# Fitting a minibinder to a helical protein from Desulfosarcina

This site posed a problem of mixed chemistry. Its helices presented aliphatic and aromatic side chains among lysines, arginines and glutamates, so a binder had to cover nonpolar surface without leaving charged groups stranded away from water or a partner.

The target was a coiled coil domain-containing protein from Desulfosarcina, possibly a single domain of it: MSKRDLFVENLKRKLDGWNAELDRLEAKADAIDAQSRERYRTTVQEVKEQVQQLENKYLVLKNSTADAWQDLKSGFELAWQDFEAGAKAALKKVTGNKY

The starting design was a helical minibinder of 74 residues: SNSLADLFEELAEILKEQLGGKFDEVEDFAINGDDEEEAAELAEEIAGDDDDEDVDLISLPIRLQRLMVDMASN

A model of the two together, with the target as the first chain:
Amino acid sequence: MSKRDLFVENLKRKLDGWNAELDRLEAKADAIDAQSRERYRTTVQEVKEQVQQLENKYLVLKNSTADAWQDLKSGFELAWQDFEAGAKAALKKVTGNKY
Amino acid sequence: SNSLADLFEELAEILKEQLGGKFDEVEDFAINGDDEEEAAELAEEIAGDDDDEDVDLISLPIRLQRLMVDMASN
């Protein structure tokens, strides 16, 4: 298996993990208090849309020619870094800035 | 429409409101990354014998934090 194939496989695993967890969050909406339930559903859907944008870029990268690979990989890494920075900022807020 | 940080912050606020003090018990767990079994065990311990629905809700913030930590580590 090539280095490119391993990179693509690792990204697929990470994206699958996010999709699985977002599906769990969506499935638990009925357990949320009625006054917050629609806000919760809307927020989960918006996160799912951001993950979908990363998945779309992943599919373009996975199916790219050898000539386009490095440029598309760089673009994906920038999008991933942006997603990562948002996740890291959220982690600080959720943990009360303890870390 | 909003940044990812704003979206996850809103989810966390809703879950904190729902879980109350139980949320405070779980929020320090996120640092260990891929400890899904440990997260599930902690959620069961915090919920006690009360309700399987509480275990599910308690575990959501832990799993979210672990995904965010895993993302940041790669």

Nothing was measured experimentally; all structures and binding effects were computational predictions. Every mutation was made in the binder, and each mutant was compared with the reference, the best design up to that point.

## 1. Leu4 and Leu11

Leucine 4 to phenylalanine was paired with leucine 11 to serine. In the binder's first helix, Leu4 lay against target Val47, Gln50, Phe83, Gly86 and Ala87, while Leu11 touched target Tyr40 and Thr43.

Predicted binding was weaker, and no reliable pose emerged. The ring may have crowded a leucine-sized space, or the small, polar serine may have left Tyr40 uncovered.

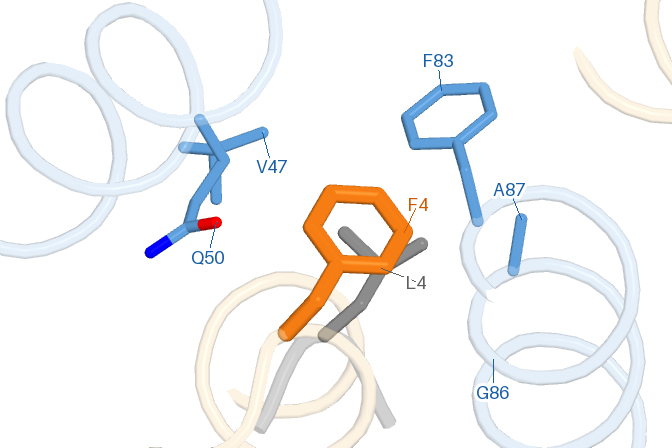
Leucine 4 to phenylalanine beside target Val47, Gln50, Phe83, Gly86 and Ala87, with the old side chain gray, the new one orange and target residues blue. The close-ups each come from a single predicted structure, whose polar contacts are dashed; the text follows the consensus of the predictions, so the two can differ.

## 2. Ser3, Gln18 and Met71

This mutant combined serine 3 to glutamate, glutamine 18 to arginine and methionine 71 to glutamate. Ser3 grazed target Gln50. Gln18 hydrogen-bonded to the target backbone at Ala31 and Asp33, and Met71 nestled against target Trp18, Trp80, Phe83 and Glu84.

It was expected to be a weaker binder, and its placement was uncertain. A carboxylate among aromatic rings, near another glutamate, was a plausible liability, although it was not tested alone.

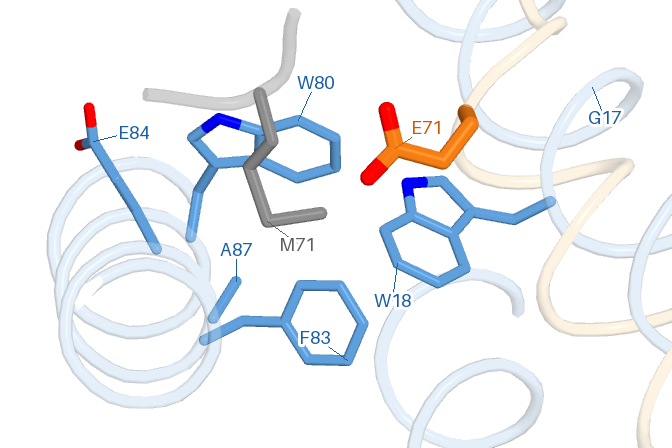
Methionine 71 to glutamate, overlaid on the earlier pose near target Trp18, Trp80, Phe83 and Glu84.

## 3. Asn2, Glu17 and Gln18

The mutations were asparagine 2 to isoleucine, glutamate 17 to leucine and glutamine 18 to lysine. Asn2 made a backbone hydrogen bond with target Gln50, Glu17 formed a salt bridge with target Arg39, and Gln18 bonded to the target's Ala31 and Asp33 backbone.

The set was predicted to be damaging and gave no dependable complex. Leucine cannot form a salt bridge, and lysine cannot both donate and accept hydrogen bonds as glutamine does; either could have mattered.

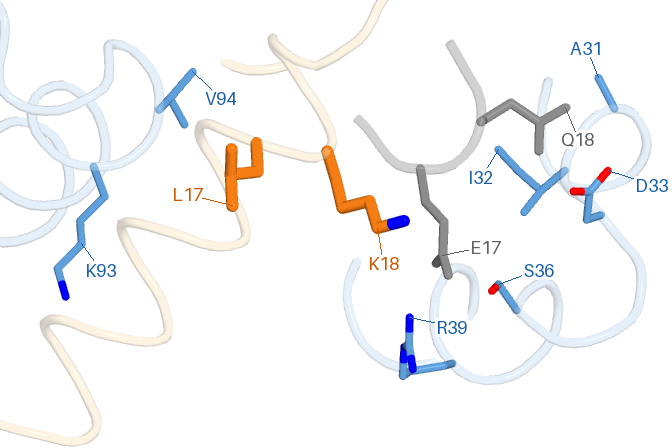
Glutamine 18 to lysine and glutamate 17 to leucine, overlaid on the earlier pose with target Ala31, Ile32, Asp33 and Arg39.

## 4. Met68 and Asp70

In the fourth helix, methionine 68 to asparagine accompanied aspartate 70 to threonine. Met68 rested on target Ala87 and Leu91, whereas Asp70 only brushed target Lys14.

The result was a predicted loss, without a trustworthy pose. Asparagine is shorter and more polar than methionine and probably suited that greasy patch poorly, though removing the acid may also have contributed.

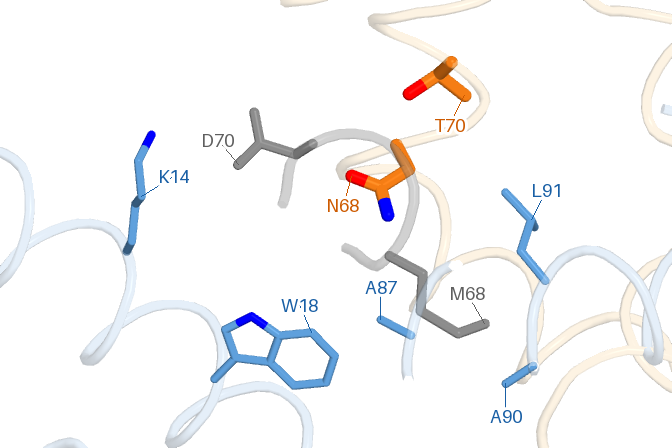
Methionine 68 to asparagine and aspartate 70 to threonine, overlaid on the earlier pose with target Lys14, Trp18, Ala87 and Leu91.

## 5. Leu60

The single mutation was leucine 60 to glutamate, at a fourth-helix position touching target Leu25 and Lys28.

Predicted binding was stronger, and this mutant became the reference. Glu60 kept both contacts and added a salt bridge to Lys28. Its methylene groups apparently stood in for leucine while its charged tip met the lysine, outweighing any repulsion from nearby target Glu21.

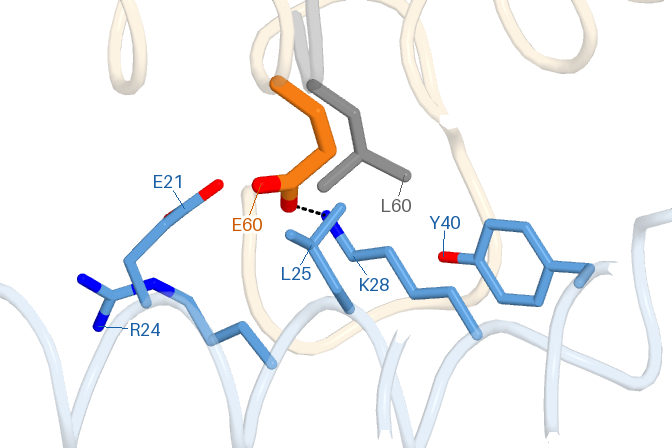
Leucine 60 to glutamate, with target Glu21, Arg24, Leu25 and Lys28.

## 6. Ile46

Isoleucine 46 to leucine altered the third helix, at a residue with no lasting target contact.

By the model, the mutant was less likely to bind. Leu46 also stayed clear of the target, while binder Ile31 traded target Lys98 for Thr95. The contacts offered no clear explanation.

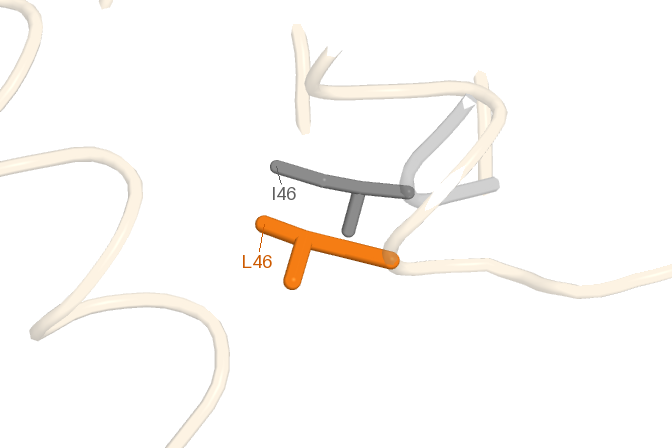
Isoleucine 46 to leucine, with no target residue near enough to draw.

## 7. Lys16, Gln18 and Met68

Lysine 16 to aspartate came with glutamine 18 to valine and methionine 68 to glutamine. Lys16 skimmed target Val94, Gln18 hydrogen-bonded to target Ala31 and Asp33 and touched Ile32, and Met68 contacted target Trp18, Ala87 and Leu91.

A large predicted loss followed, with no credible pose. Valine has no side-chain group for hydrogen bonding, and glutamine brought polarity to a hydrophobic patch, so several costs may have added up.

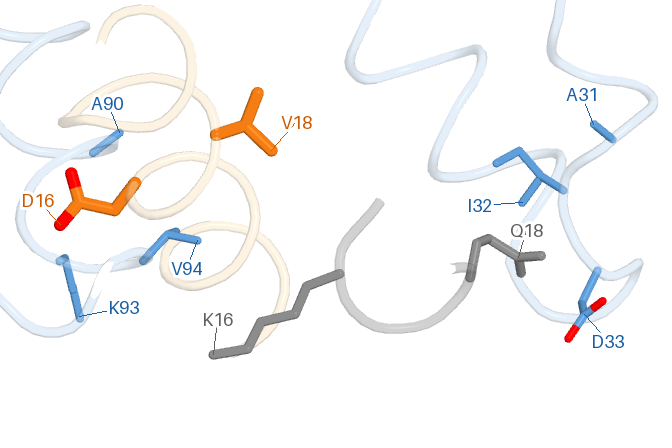
Glutamine 18 to valine and lysine 16 to aspartate, overlaid on the earlier pose with target Ala31, Ile32, Asp33 and Val94.

## 8. Val55, Glu60 and Met71

Here the mutations were valine 55 to histidine, glutamate 60 to tyrosine and methionine 71 to tyrosine. Val55 had no regular partner, Glu60 engaged target Leu25 and Lys28, and Met71 lay against target Trp18, Trp80, Phe83 and Glu84.

The mutant was expected to be a much weaker binder and could not be placed reliably. Rigid rings may have fitted poorly where flexible chains had sat, and position 60 also gave up its charge.

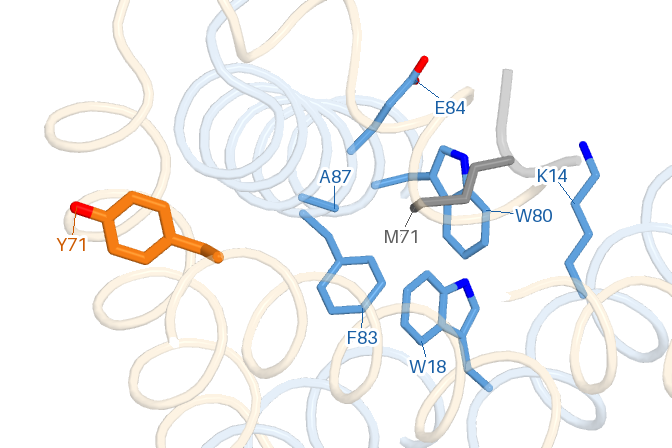
Methionine 71 to tyrosine, overlaid on the earlier pose with target Trp18, Trp80, Phe83 and Glu84.

## 9. Glu9

Glutamate 9 to threonine replaced a first-helix residue that touched target Lys93 and formed a salt bridge with it.

The mutation was predicted to be tolerated, with little change, and was not kept. Thr9 still touched Lys93 without the ion pair. That bridge seemed dispensable, perhaps because water competes well for such charges.

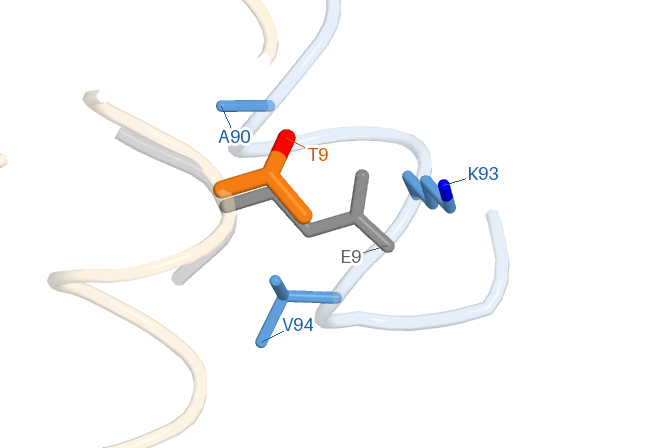
Glutamate 9 to threonine, with target Ala90, Lys93 and Val94.

## 10. Glu27 and Val69

Glutamate 27 to valine was combined with valine 69 to isoleucine. Glu27, in the second helix, leaned on target Thr95; Val69, in the fourth, had no consistent contact.

Predicted binding was much stronger, making this the new reference. Val27 had no firm contact in this model, but Ile69 reached target Leu91 and Tyr99. Its extra carbon may have filled a hydrophobic gap, although the two mutations were never separated.

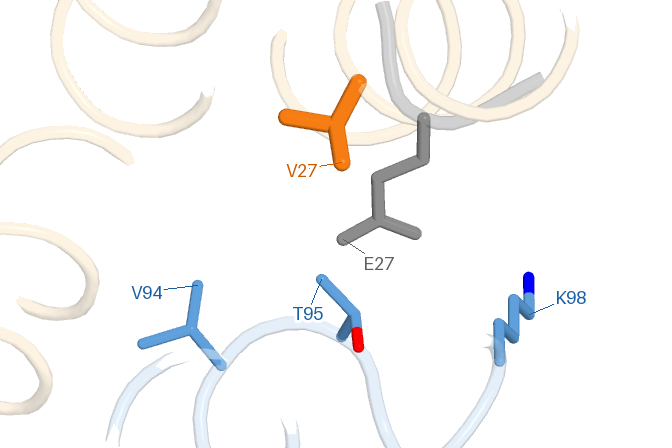
Glutamate 27 to valine, with target Val94, Thr95 and Lys98.

## 11. Ser73

Serine 73 to asparagine changed the binder's tail, where the serine lightly touched target Lys14 and Glu84.

This was predicted to be damaging. Asn73 found no stable partner, and binder Asp70 lost its salt bridge to target Lys14 and its hydrogen bond to target Trp18. The larger side chain may have unsettled the neighboring helix end.

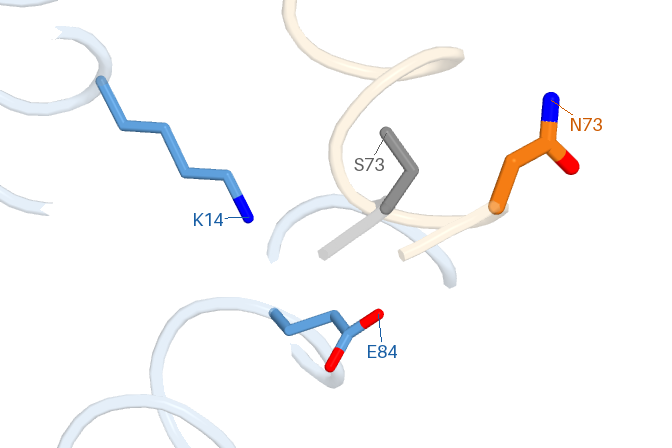
Serine 73 to asparagine, with target Lys14 and Glu84.

## 12. Asp52 and Ile58

Aspartate 52 to glutamate, in a loop, was joined by isoleucine 58 to threonine in the fourth helix. Neither original residue made persistent contact with the target.

The model judged this mutant far less likely to bind and produced no convincing pose. Interface contacts could not explain this; a disturbance of the binder's own fold was one possibility.

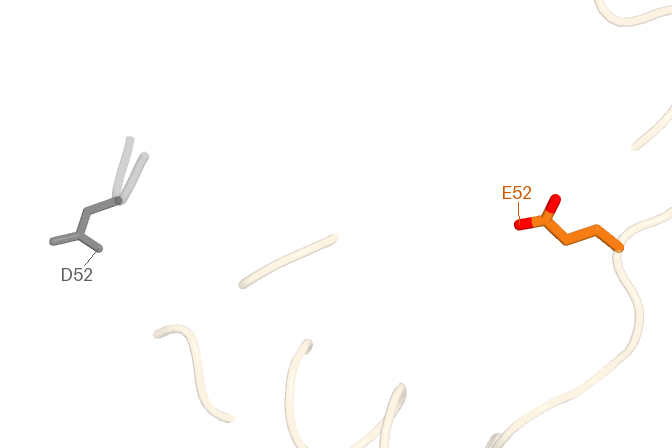
Aspartate 52 to glutamate, overlaid on the earlier pose, with no target residue near enough to draw.

## 13. Glu9, Asp49 and Arg63

Glutamate 9 to threonine returned alongside aspartate 49 to glutamate and arginine 63 to serine. Glu9 paired with target Lys93, and Asp49 had no settled contact. Arg63 lay along target Glu21, Arg24 and Leu25, forming a salt bridge with Glu21 despite the like charge of Arg24.

Predicted binding was far weaker, and the pose was unresolved. Since Thr9 had been tolerated in an earlier reference, suspicion fell mainly on Ser63, which lacked arginine's reach and charge. Glu49 could not be excluded.

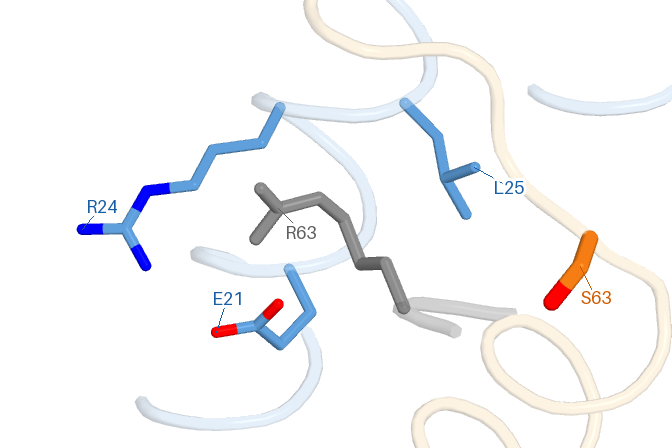
Arginine 63 to serine, overlaid on the earlier pose with target Glu21, Arg24 and Leu25.

## 14. Asp6, Leu7 and Gln65

This mutant carried aspartate 6 to asparagine, leucine 7 to lysine and glutamine 65 to valine. Asp6 formed a salt bridge with target Lys93, Leu7 covered target Thr43, Glu46 and Val47, and Gln65 hydrogen-bonded to target Tyr99.

Together they gave a predicted gain and became the reference. Lys7 preserved the leucine's contacts and added a salt bridge to Glu46. Asn6 let go of the target, and Val65 only grazed target Leu91 and Val94. Lysine's nonpolar stem and charged tip offered a likely explanation, though no mutant isolated it.

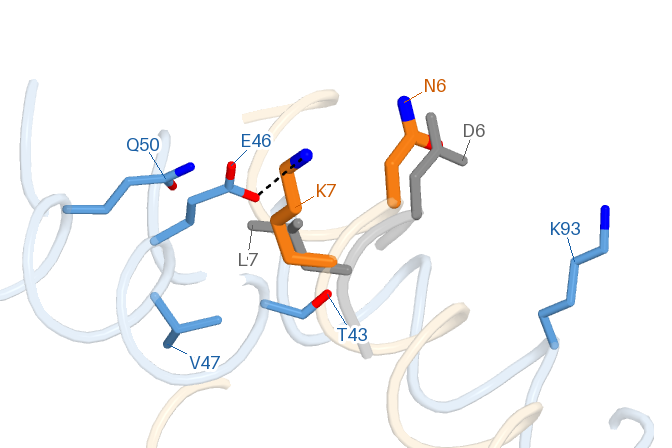
Leucine 7 to lysine and aspartate 6 to asparagine, with target Thr43, Glu46, Val47 and Lys93.

## 15. Glu60

Glutamate 60 to aspartate shortened a side chain that rested on target Leu25 and Lys28, by now without a steady salt bridge.

The predicted loss was large. Asp60 held neither contact, and binder Glu53 and Leu57 slipped off target Ala31. Because the charge was unchanged, and leucine had also reached this spot, chain length appeared essential.

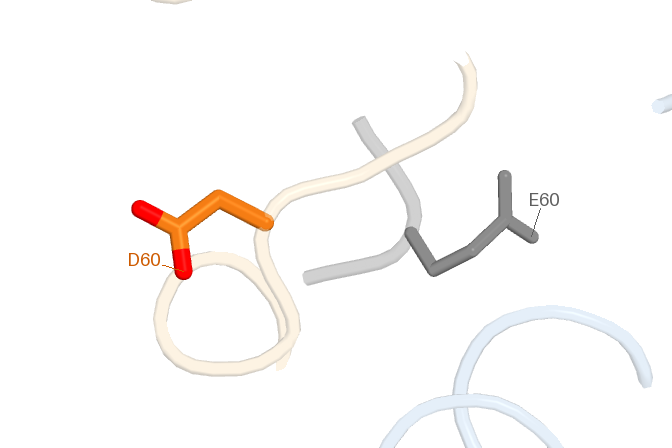
Glutamate 60 to aspartate, with the old binder overlaid on the new pose and no target residue near enough to draw.

## 16. Leu4

Leucine 4 to glutamate changed a residue seated against target Val47 and Phe83.

The mutation was predicted to be severely damaging. Glu4 made no lasting contact, and binder Ala5, Lys7 and Ile14 lost touch with target Gly86, Val47 and Ile32, respectively. Unlike position 60, this nonpolar patch apparently offered the carboxylate no compensating charge.

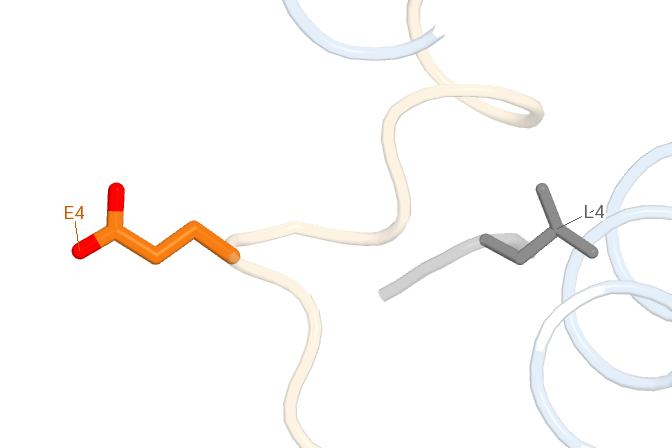
Leucine 4 to glutamate, with the old binder overlaid on the new pose and no target residue near enough to draw.

## The final design

Mutant 14 was the best overall, carrying Asn6, Lys7, Val27, Glu60, Val65 and Ile69. Its interface was modelled with confidence, and its predicted binding was much stronger than that of the starting design.

Its sequence was: SNSLANKFEELAEILKEQLGGKFDEVVDFAINGDDEEEAAELAEEIAGDDDDEDVDLISEPIRLVRLMIDMASN

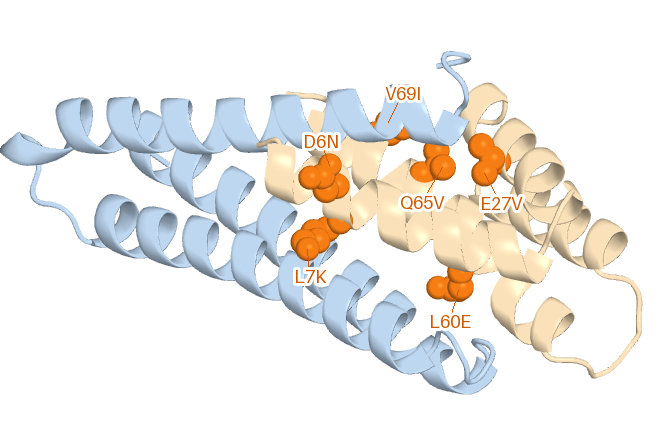
The final complex, with the target pale blue, the binder pale orange and side chains that differ from the start as orange spheres.

## What the predictions favored

The binder's first and fourth helices carried most of the interface. The predictions favored hydrophobic side chains at its center: Leu4 against target Val47 and Phe83, Leu11 against target Tyr40, Met68 and Ile69 against target Leu91, and Met71 against target Trp18 and Phe83. Of these, only Leu4 was tested alone.

Where nonpolar target surface adjoined a charge, they favored long side chains of opposite charge: Glu60 across target Leu25 and Lys28 and, on less direct evidence, Lys7 by target Glu46 and Arg63 by target Glu21. They also supported keeping Ser73 small and retaining Gln18 for hydrogen bonds to the target backbone, although Gln18 was only replaced in combinations.

The predictions argued against acids on purely hydrophobic patches and against shortening position 60. More tentatively, they disfavored aromatic rings at positions 4, 60 and 71. Mutations away from the target, even conservative ones, could not be assumed harmless.